# Mutating a minibinder against an alphaproteobacterial DNA-binding protein

Target, a DNA-binding protein from Alphaproteobacteria (possibly one domain of it): MEISGKLARAARALVEWPRDHVARLAGIDMPMLADFEAGRADPGYDAKARLRLVLEQGGAVFLPEDGEQGAGVRLKFTARDVRAINRMEGEGGPVGSDDV

Starting minibinder: SREMELALIALIFINRRYNAARAEARERGASRRARREIRRVRRRLERRVRRFGRRFGVARSNLRRFLRAYAEAARDGDLTADEIFERALRVVRQ

Modelled complex:
Amino acid sequence: MEISGKLARAARALVEWPRDHVARLAGIDMPMLADFEAGRADPGYDAKARLRLVLEQGGAVFLPEDGEQGAGVRLKFTARDVRAINRMEGEGGPVGSDDV
Amino acid sequence: SREMELALIALIFINRRYNAARAEARERGASRRARREIRRVRRRLERRVRRFGRRFGVARSNLRRFLRAYAEAARDGDLTADEIFERALRVVRQ
């Protein structure tokens, strides 16, 4: 499944990762990820697949659009569990400062 | 258990960072800053591997084999995180 920039941004917020961390994990140039999230650019299929995997590993569950429901994203883990993963990994942080 | 699953996910991320830092240094040359970063991430990875092994009774060699298998399976862009996880488990169980 190819994710949209809007869904990627929402997923990143839910897993509580800053944009530079997600970009590093996914192997995407950070300005490109910002442009993708804003709808200004598309990094290509392979980059989007890597990004999807990173966000899924962090707990994002992508819900595809169908005839009855719009596309979405939810957490697989509780907020407490997300924080525990981030503490053990050591790279989590506020996401709001890089969304502008 | 949930605690074990969460710890394993964190290890997967640390290992991915370690591999990425090494790959970048190989491509661009290993500056003093790059070498320091690689050492920092390696130490964190080794510490978390030891803690995991002690807490969950898992041999460190098996955990390292799992992490390597996970990273290898993750190269297939069509697999989900769950599918990658299951493939890595099968390698270790052999």

All structures here, and all judgments of whether a mutation helps, harms or preserves binding, are computed rather than measured.

## Arg16Ile+Arg17Tyr

The Arg16Ile+Arg17Tyr mutant shows poorer predicted binding than the starting design. In the binder's first helix, Arg16 hydrogen-bonds to the backbone of target Leu25 and rests against Leu25 and Val54, while Arg17 forms salt bridges with target Glu89 and Glu91. Neither replacement is charged, and the mutant cannot be placed reliably. The starting design remains the current lead.

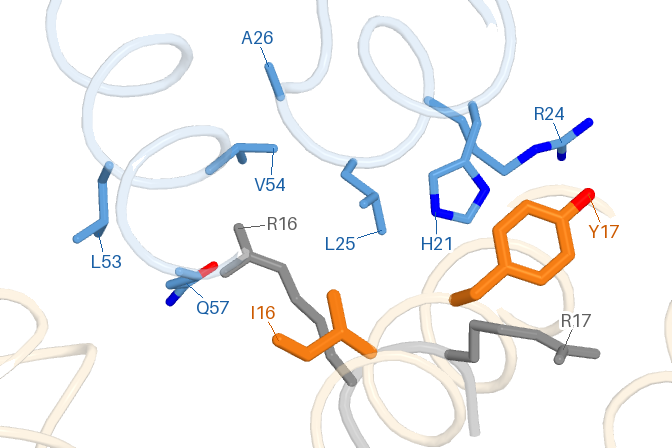
Arg16Ile and Arg17Tyr near target Arg24, Leu25 and Val54, with old side chains gray, new ones orange and target residues blue. Throughout, dashed lines are the polar contacts of just the one model drawn; the text follows the consensus of the predictions, so the two can differ.

## Glu5Ala+Arg16Gln

Per the model, Glu5Ala+Arg16Gln probably leaves affinity about where it was. Ala5 gives up the salt bridge to target Lys76. Gln16 loses target Val54 but keeps both the packing and the backbone hydrogen bond with Leu25, suggesting that this position can do without a charge. Neither mutation is kept.

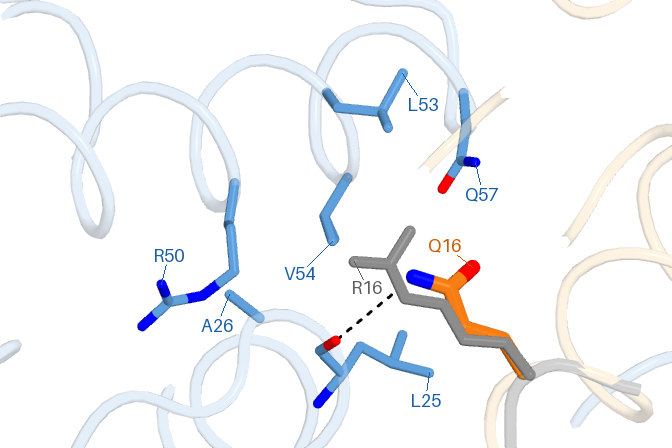
Arg16Gln with target Leu25, Ala26 and Val54.

## Ile9Gln+Ala81Arg

If Ile9Gln+Ala81Arg is introduced, the predicted verdict is severe impairment. Binder Ile9 lies against target Phe77 and Ile85, a greasy patch ill suited to an amide. Ala81, in helix 4, sits against target Glu56 and Gln57 and hydrogen-bonds to Glu56 through its backbone, so arginine may crowd it. No dependable complex emerges, and either mutation could be responsible.

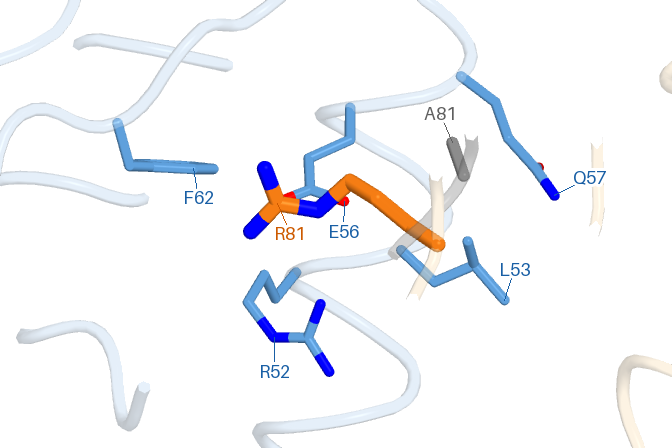
Ala81Arg laid onto the earlier pose, near target Glu56 and Gln57.

## Arg16Ile

The Arg16Ile mutant shows weaker predicted binding, with an uncertain position on the target. Isoleucine is branched and has no side-chain donor for the backbone of target Leu25. Since glutamine keeps that hydrogen bond, reach and a polar tip probably matter more here than extra hydrophobicity.

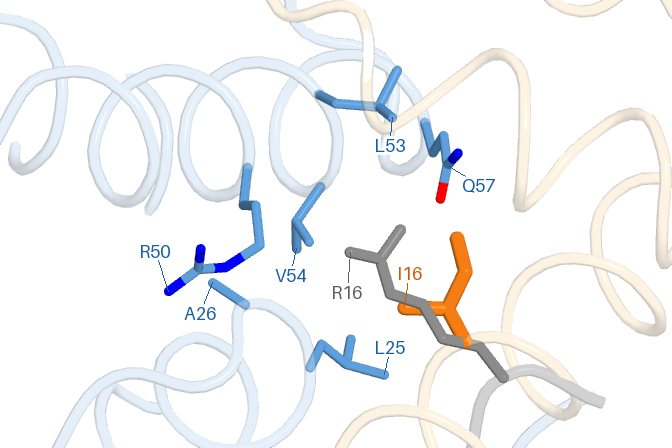
Arg16Ile beside target Leu25 and Val54.

## Ala7Pro+Phe13Tyr

Per the model, Ala7Pro+Phe13Tyr probably lowers affinity. Binder Ala7 touches target Met88, and proline there could distort helix 1. Phe13 sits among target Trp17, Leu25, Val54, Gln57, Gly58 and Glu89, where an added hydroxyl may not fit. The binding mode is unresolved, and the two effects cannot be separated.

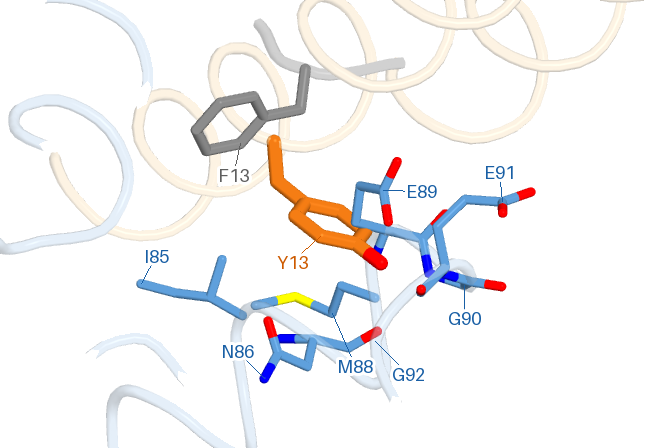
Phe13Tyr laid onto the earlier pose, with target Ile85, Met88 and Glu89.

## Arg44Lys+Ala81Arg

If Arg44Lys+Ala81Arg is introduced, binding is expected to suffer. Arg44, in binder helix 2, hydrogen-bonds to the backbone of target Met88 and Glu89; lysine keeps the charge but lacks the forked tip. No trustworthy pose results. Ala81Arg has now appeared in two weakened mutants, which casts suspicion on it without isolating it.

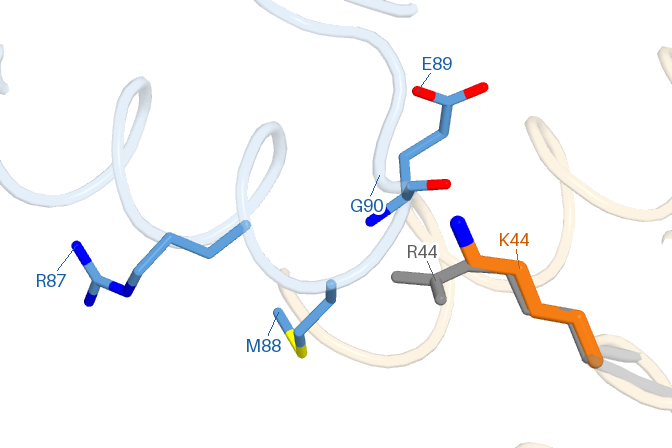
Arg44Lys laid onto the earlier pose, near target Met88 and Glu89.

## Arg17Tyr

The Arg17Tyr mutant shows reduced predicted binding and no well-defined complex. Tyrosine would relieve the like-charge approach to target Arg24, but it cannot form salt bridges with target Glu89 and Glu91. Losing those charge pairs plausibly outweighs the relief.

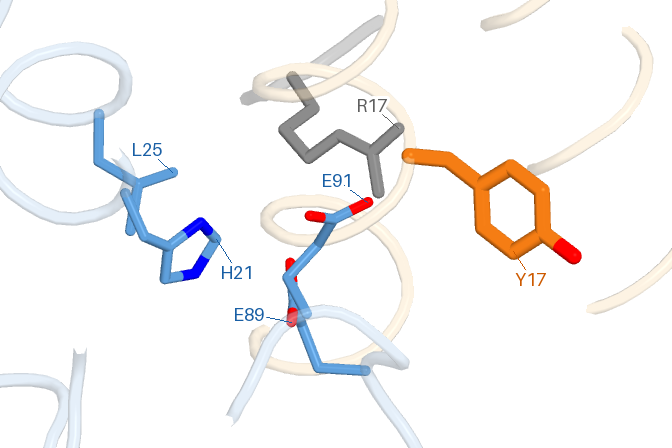
Arg17Tyr laid onto the earlier pose, among target Leu25, Glu89 and Glu91.

## Phe13Arg

Per the model, Phe13Arg probably weakens affinity. The mutant's placement is unreliable, but the binder's original ring lies against target Trp17, Leu25 and Val54. Burying a charge among these nonpolar residues is likely costly, even with target Glu89 nearby.

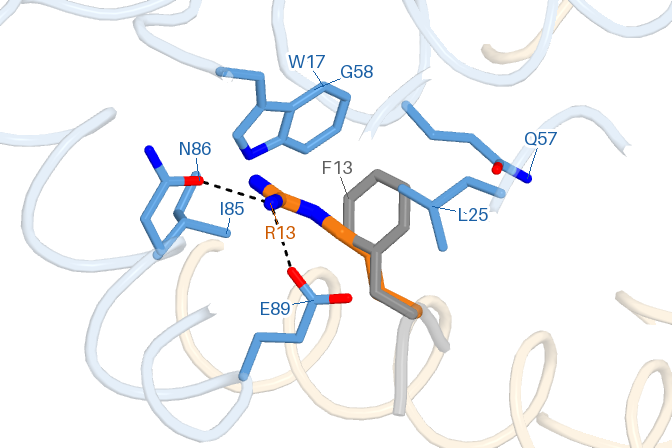
Phe13Arg among target Trp17, Leu25, Gln57 and Glu89.

## Arg48Met

If Arg48Met is introduced, the computed verdict is impairment, with no convincing docked arrangement. Arg48, in binder helix 2, leans on target Met88, something methionine should also manage. That contact does not explain the loss, though removing a positive charge near the target's acidic loop might.

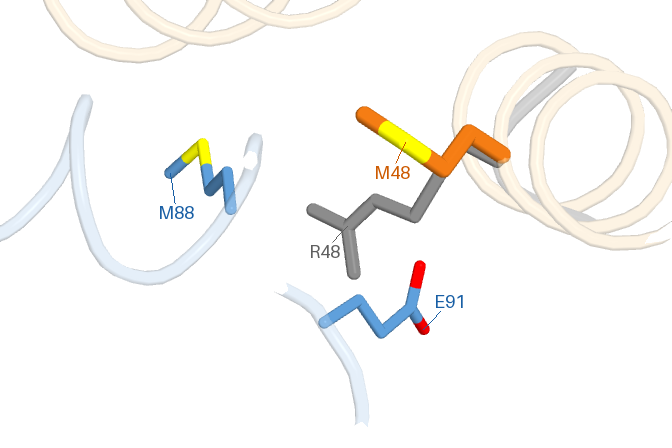
Arg48Met with target Met88 and Glu91.

## Ile12Glu+Thr80Tyr

The Ile12Glu+Thr80Tyr mutant shows far poorer predicted binding, and its pose is in doubt. Binder Ile12 only grazes target Gln57, and the loop residue Thr80 only brushes target Arg52 and Glu56. Such light contacts do not account for so large a drop; the new charge or bulky ring may disturb the binder's own packing.

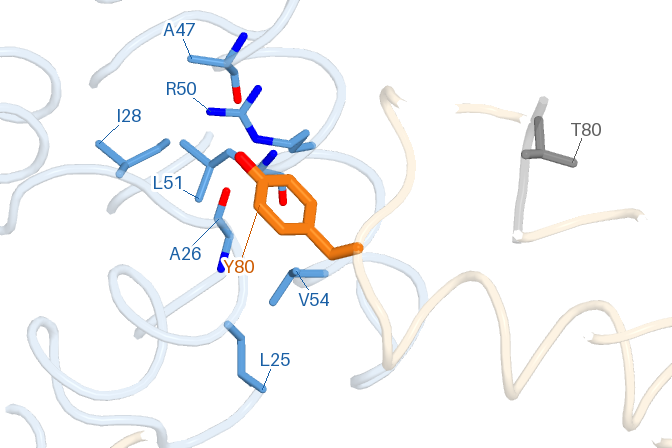
Thr80Tyr laid onto the earlier pose, with target Leu25, Arg50 and Val54.

## Ala74Ile+Gly77Asn

Per the model, Ala74Ile+Gly77Asn probably reduces affinity. Ala74, in binder helix 3, just reaches target Leu53, and Gly77 in the following loop makes a backbone hydrogen bond to target Arg52. Both replacements add bulk, and losing glycine may strain the turn, but the complex is too uncertain to tell.

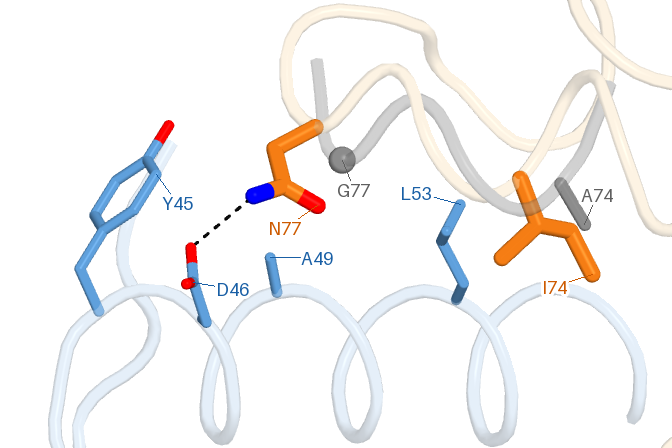
Ala74Ile and Gly77Asn near target Tyr45, Ala49 and Leu53.

## Phe13Ile+Arg44Val

If Phe13Ile+Arg44Val is introduced, the predicted verdict is a large improvement. Binder Ile13 retains target Trp17, Leu25, Gln57 and Glu89 while releasing Val54 and Gly58. Val44 trades arginine's backbone hydrogen bonds for packing against target Gly92.

Nearby charges find new partners: binder Arg48 and Arg51 gain salt bridges to target Glu91, and Arg17 loses its bridge to Glu89. The smaller side chains may let the target's loop settle differently, though neither can be credited alone. This mutant becomes the current lead, and both mutations carry forward.

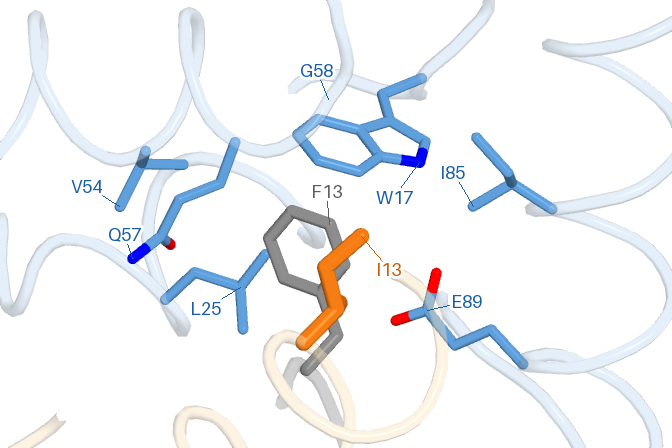
Phe13Ile among target Trp17, Leu25, Gln57 and Glu89.

## Asp78Trp+Ile84Val

The Asp78Trp+Ile84Val mutant shows much weaker predicted binding than the current lead and finds no clear seat on the target. The binder's loop residue Asp78 hydrogen-bonds to target Tyr45, and Ile84 in helix 4 packs against target Leu53. Tryptophan removes the carboxylate and valine shortens the nonpolar reach, so either could loosen this side of the interface.

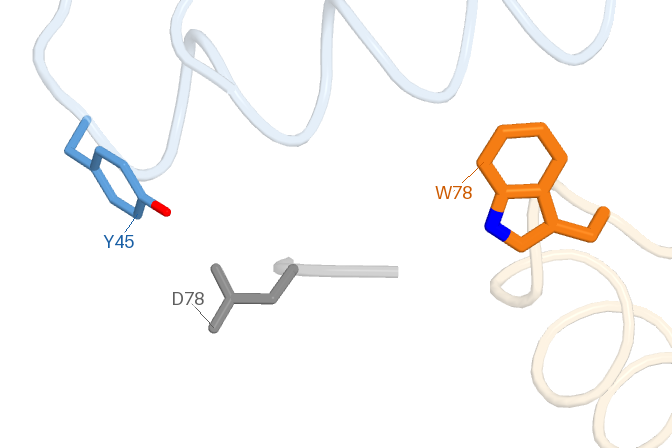
Asp78Trp laid onto the earlier pose, beside target Tyr45.

## Ala21Leu

Per the model, Ala21Leu probably boosts affinity. Ala21, in binder helix 1, has no lasting target contact, whereas leucine reaches target Arg24, whose long aliphatic stem offers a packing surface. Binder Ala20 now touches Arg24 too, and binder Glu24 forms a salt bridge with it. Together these appear to outweigh a lost bridge between binder Arg28 and target Asp29. Ala21Leu joins the current lead.

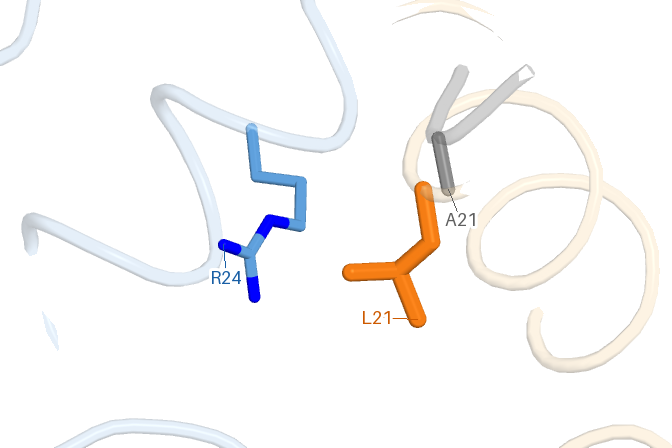
Ala21Leu beside target Arg24.

## Glu3Leu+Ala71Asp

If Glu3Leu+Ala71Asp is introduced, binding is expected to fall sharply. Neither original binder residue holds on to the target. Leu3 only skims target Met88, Asp71 finds no steady partner, and binder Arg17 even loses its like-charge approach to target Arg24. These contacts leave the drop unexplained, although aspartate could destabilize helix 3.

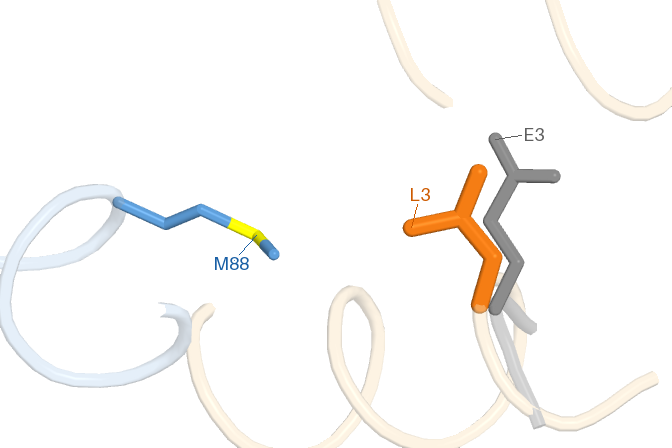
Glu3Leu beside target Met88.

## Val44Arg+Ala74Ser

The Val44Arg+Ala74Ser mutant shows poorer predicted binding than the current lead. Binder Val44 now lies only lightly against target Met88, Glu91 and Gly92; the restored arginine packs against target Glu89 and hydrogen-bonds to its backbone. Ser74 makes only marginal contact with target Leu53 and Gln57.

Binder Arg40 gains a bridge to target Glu91, but Arg48 loses its own. Binder Arg17 swaps packing on target Val95 for Arg24, and Ala10 gains target Glu89. Arginine at 44 may favor a less useful loop arrangement, though serine could share the blame. Neither mutation is kept.

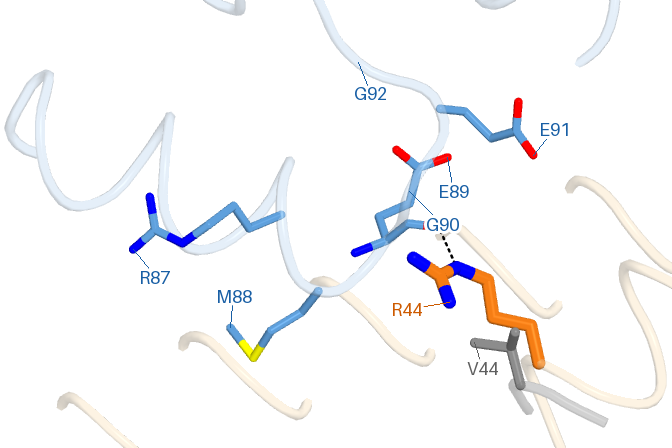
Val44Arg with target Met88, Glu89, Glu91 and Gly92.

## The resulting design

The best design carries Phe13Ile+Ala21Leu+Arg44Val. Its predicted binding is far better than the starting design's, and its interface is modelled with confidence.

Final sequence: SREMELALIALIIINRRYNALRAEARERGASRRARREIRRVRRVLERRVRRFGRRFGVARSNLRRFLRAYAEAARDGDLTADEIFERALRVVRQ

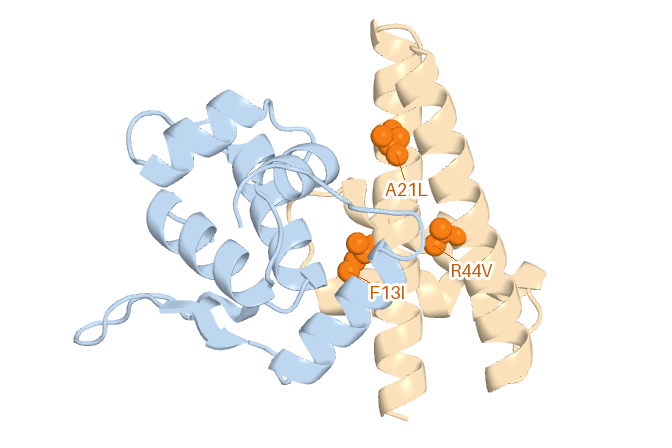
The final complex, with the target pale blue, the binder pale orange and side chains that differ from the start as orange spheres.

## What the target wants

The predictions favor a nonpolar face on binder helix 1: Leu6 and Ile9 against target Ile85, Ile9 also against Phe77, Ala10 against Met88, and Ile13 against Trp17. Position 16 appears to need a long hydrogen-bond donor for the target's Leu25 backbone, and position 17 does better with arginine than tyrosine. Target Arg24 favors leucine at binder position 21, supported by salt bridges from binder Glu24 and Glu37.

On helix 2, the favored arrangement has Arg47 and Arg48 pairing with target Glu91, Arg40 hydrogen-bonding to the target's Gly92 backbone, and a compact valine at 44, a preference seen only in double mutants. Further along the binder, Tyr70, Gly77, Asp82 and Ile84 hold target Gln57, Arg52, Lys76 and Leu53, respectively.

The predictions argue most directly against arginine at 13, isoleucine at 16, tyrosine at 17 and methionine at 48. On evidence from paired mutations only, they also discourage proline in helix 1, polar residues at 9, 12 and 71, and added bulk between positions 74 and 81.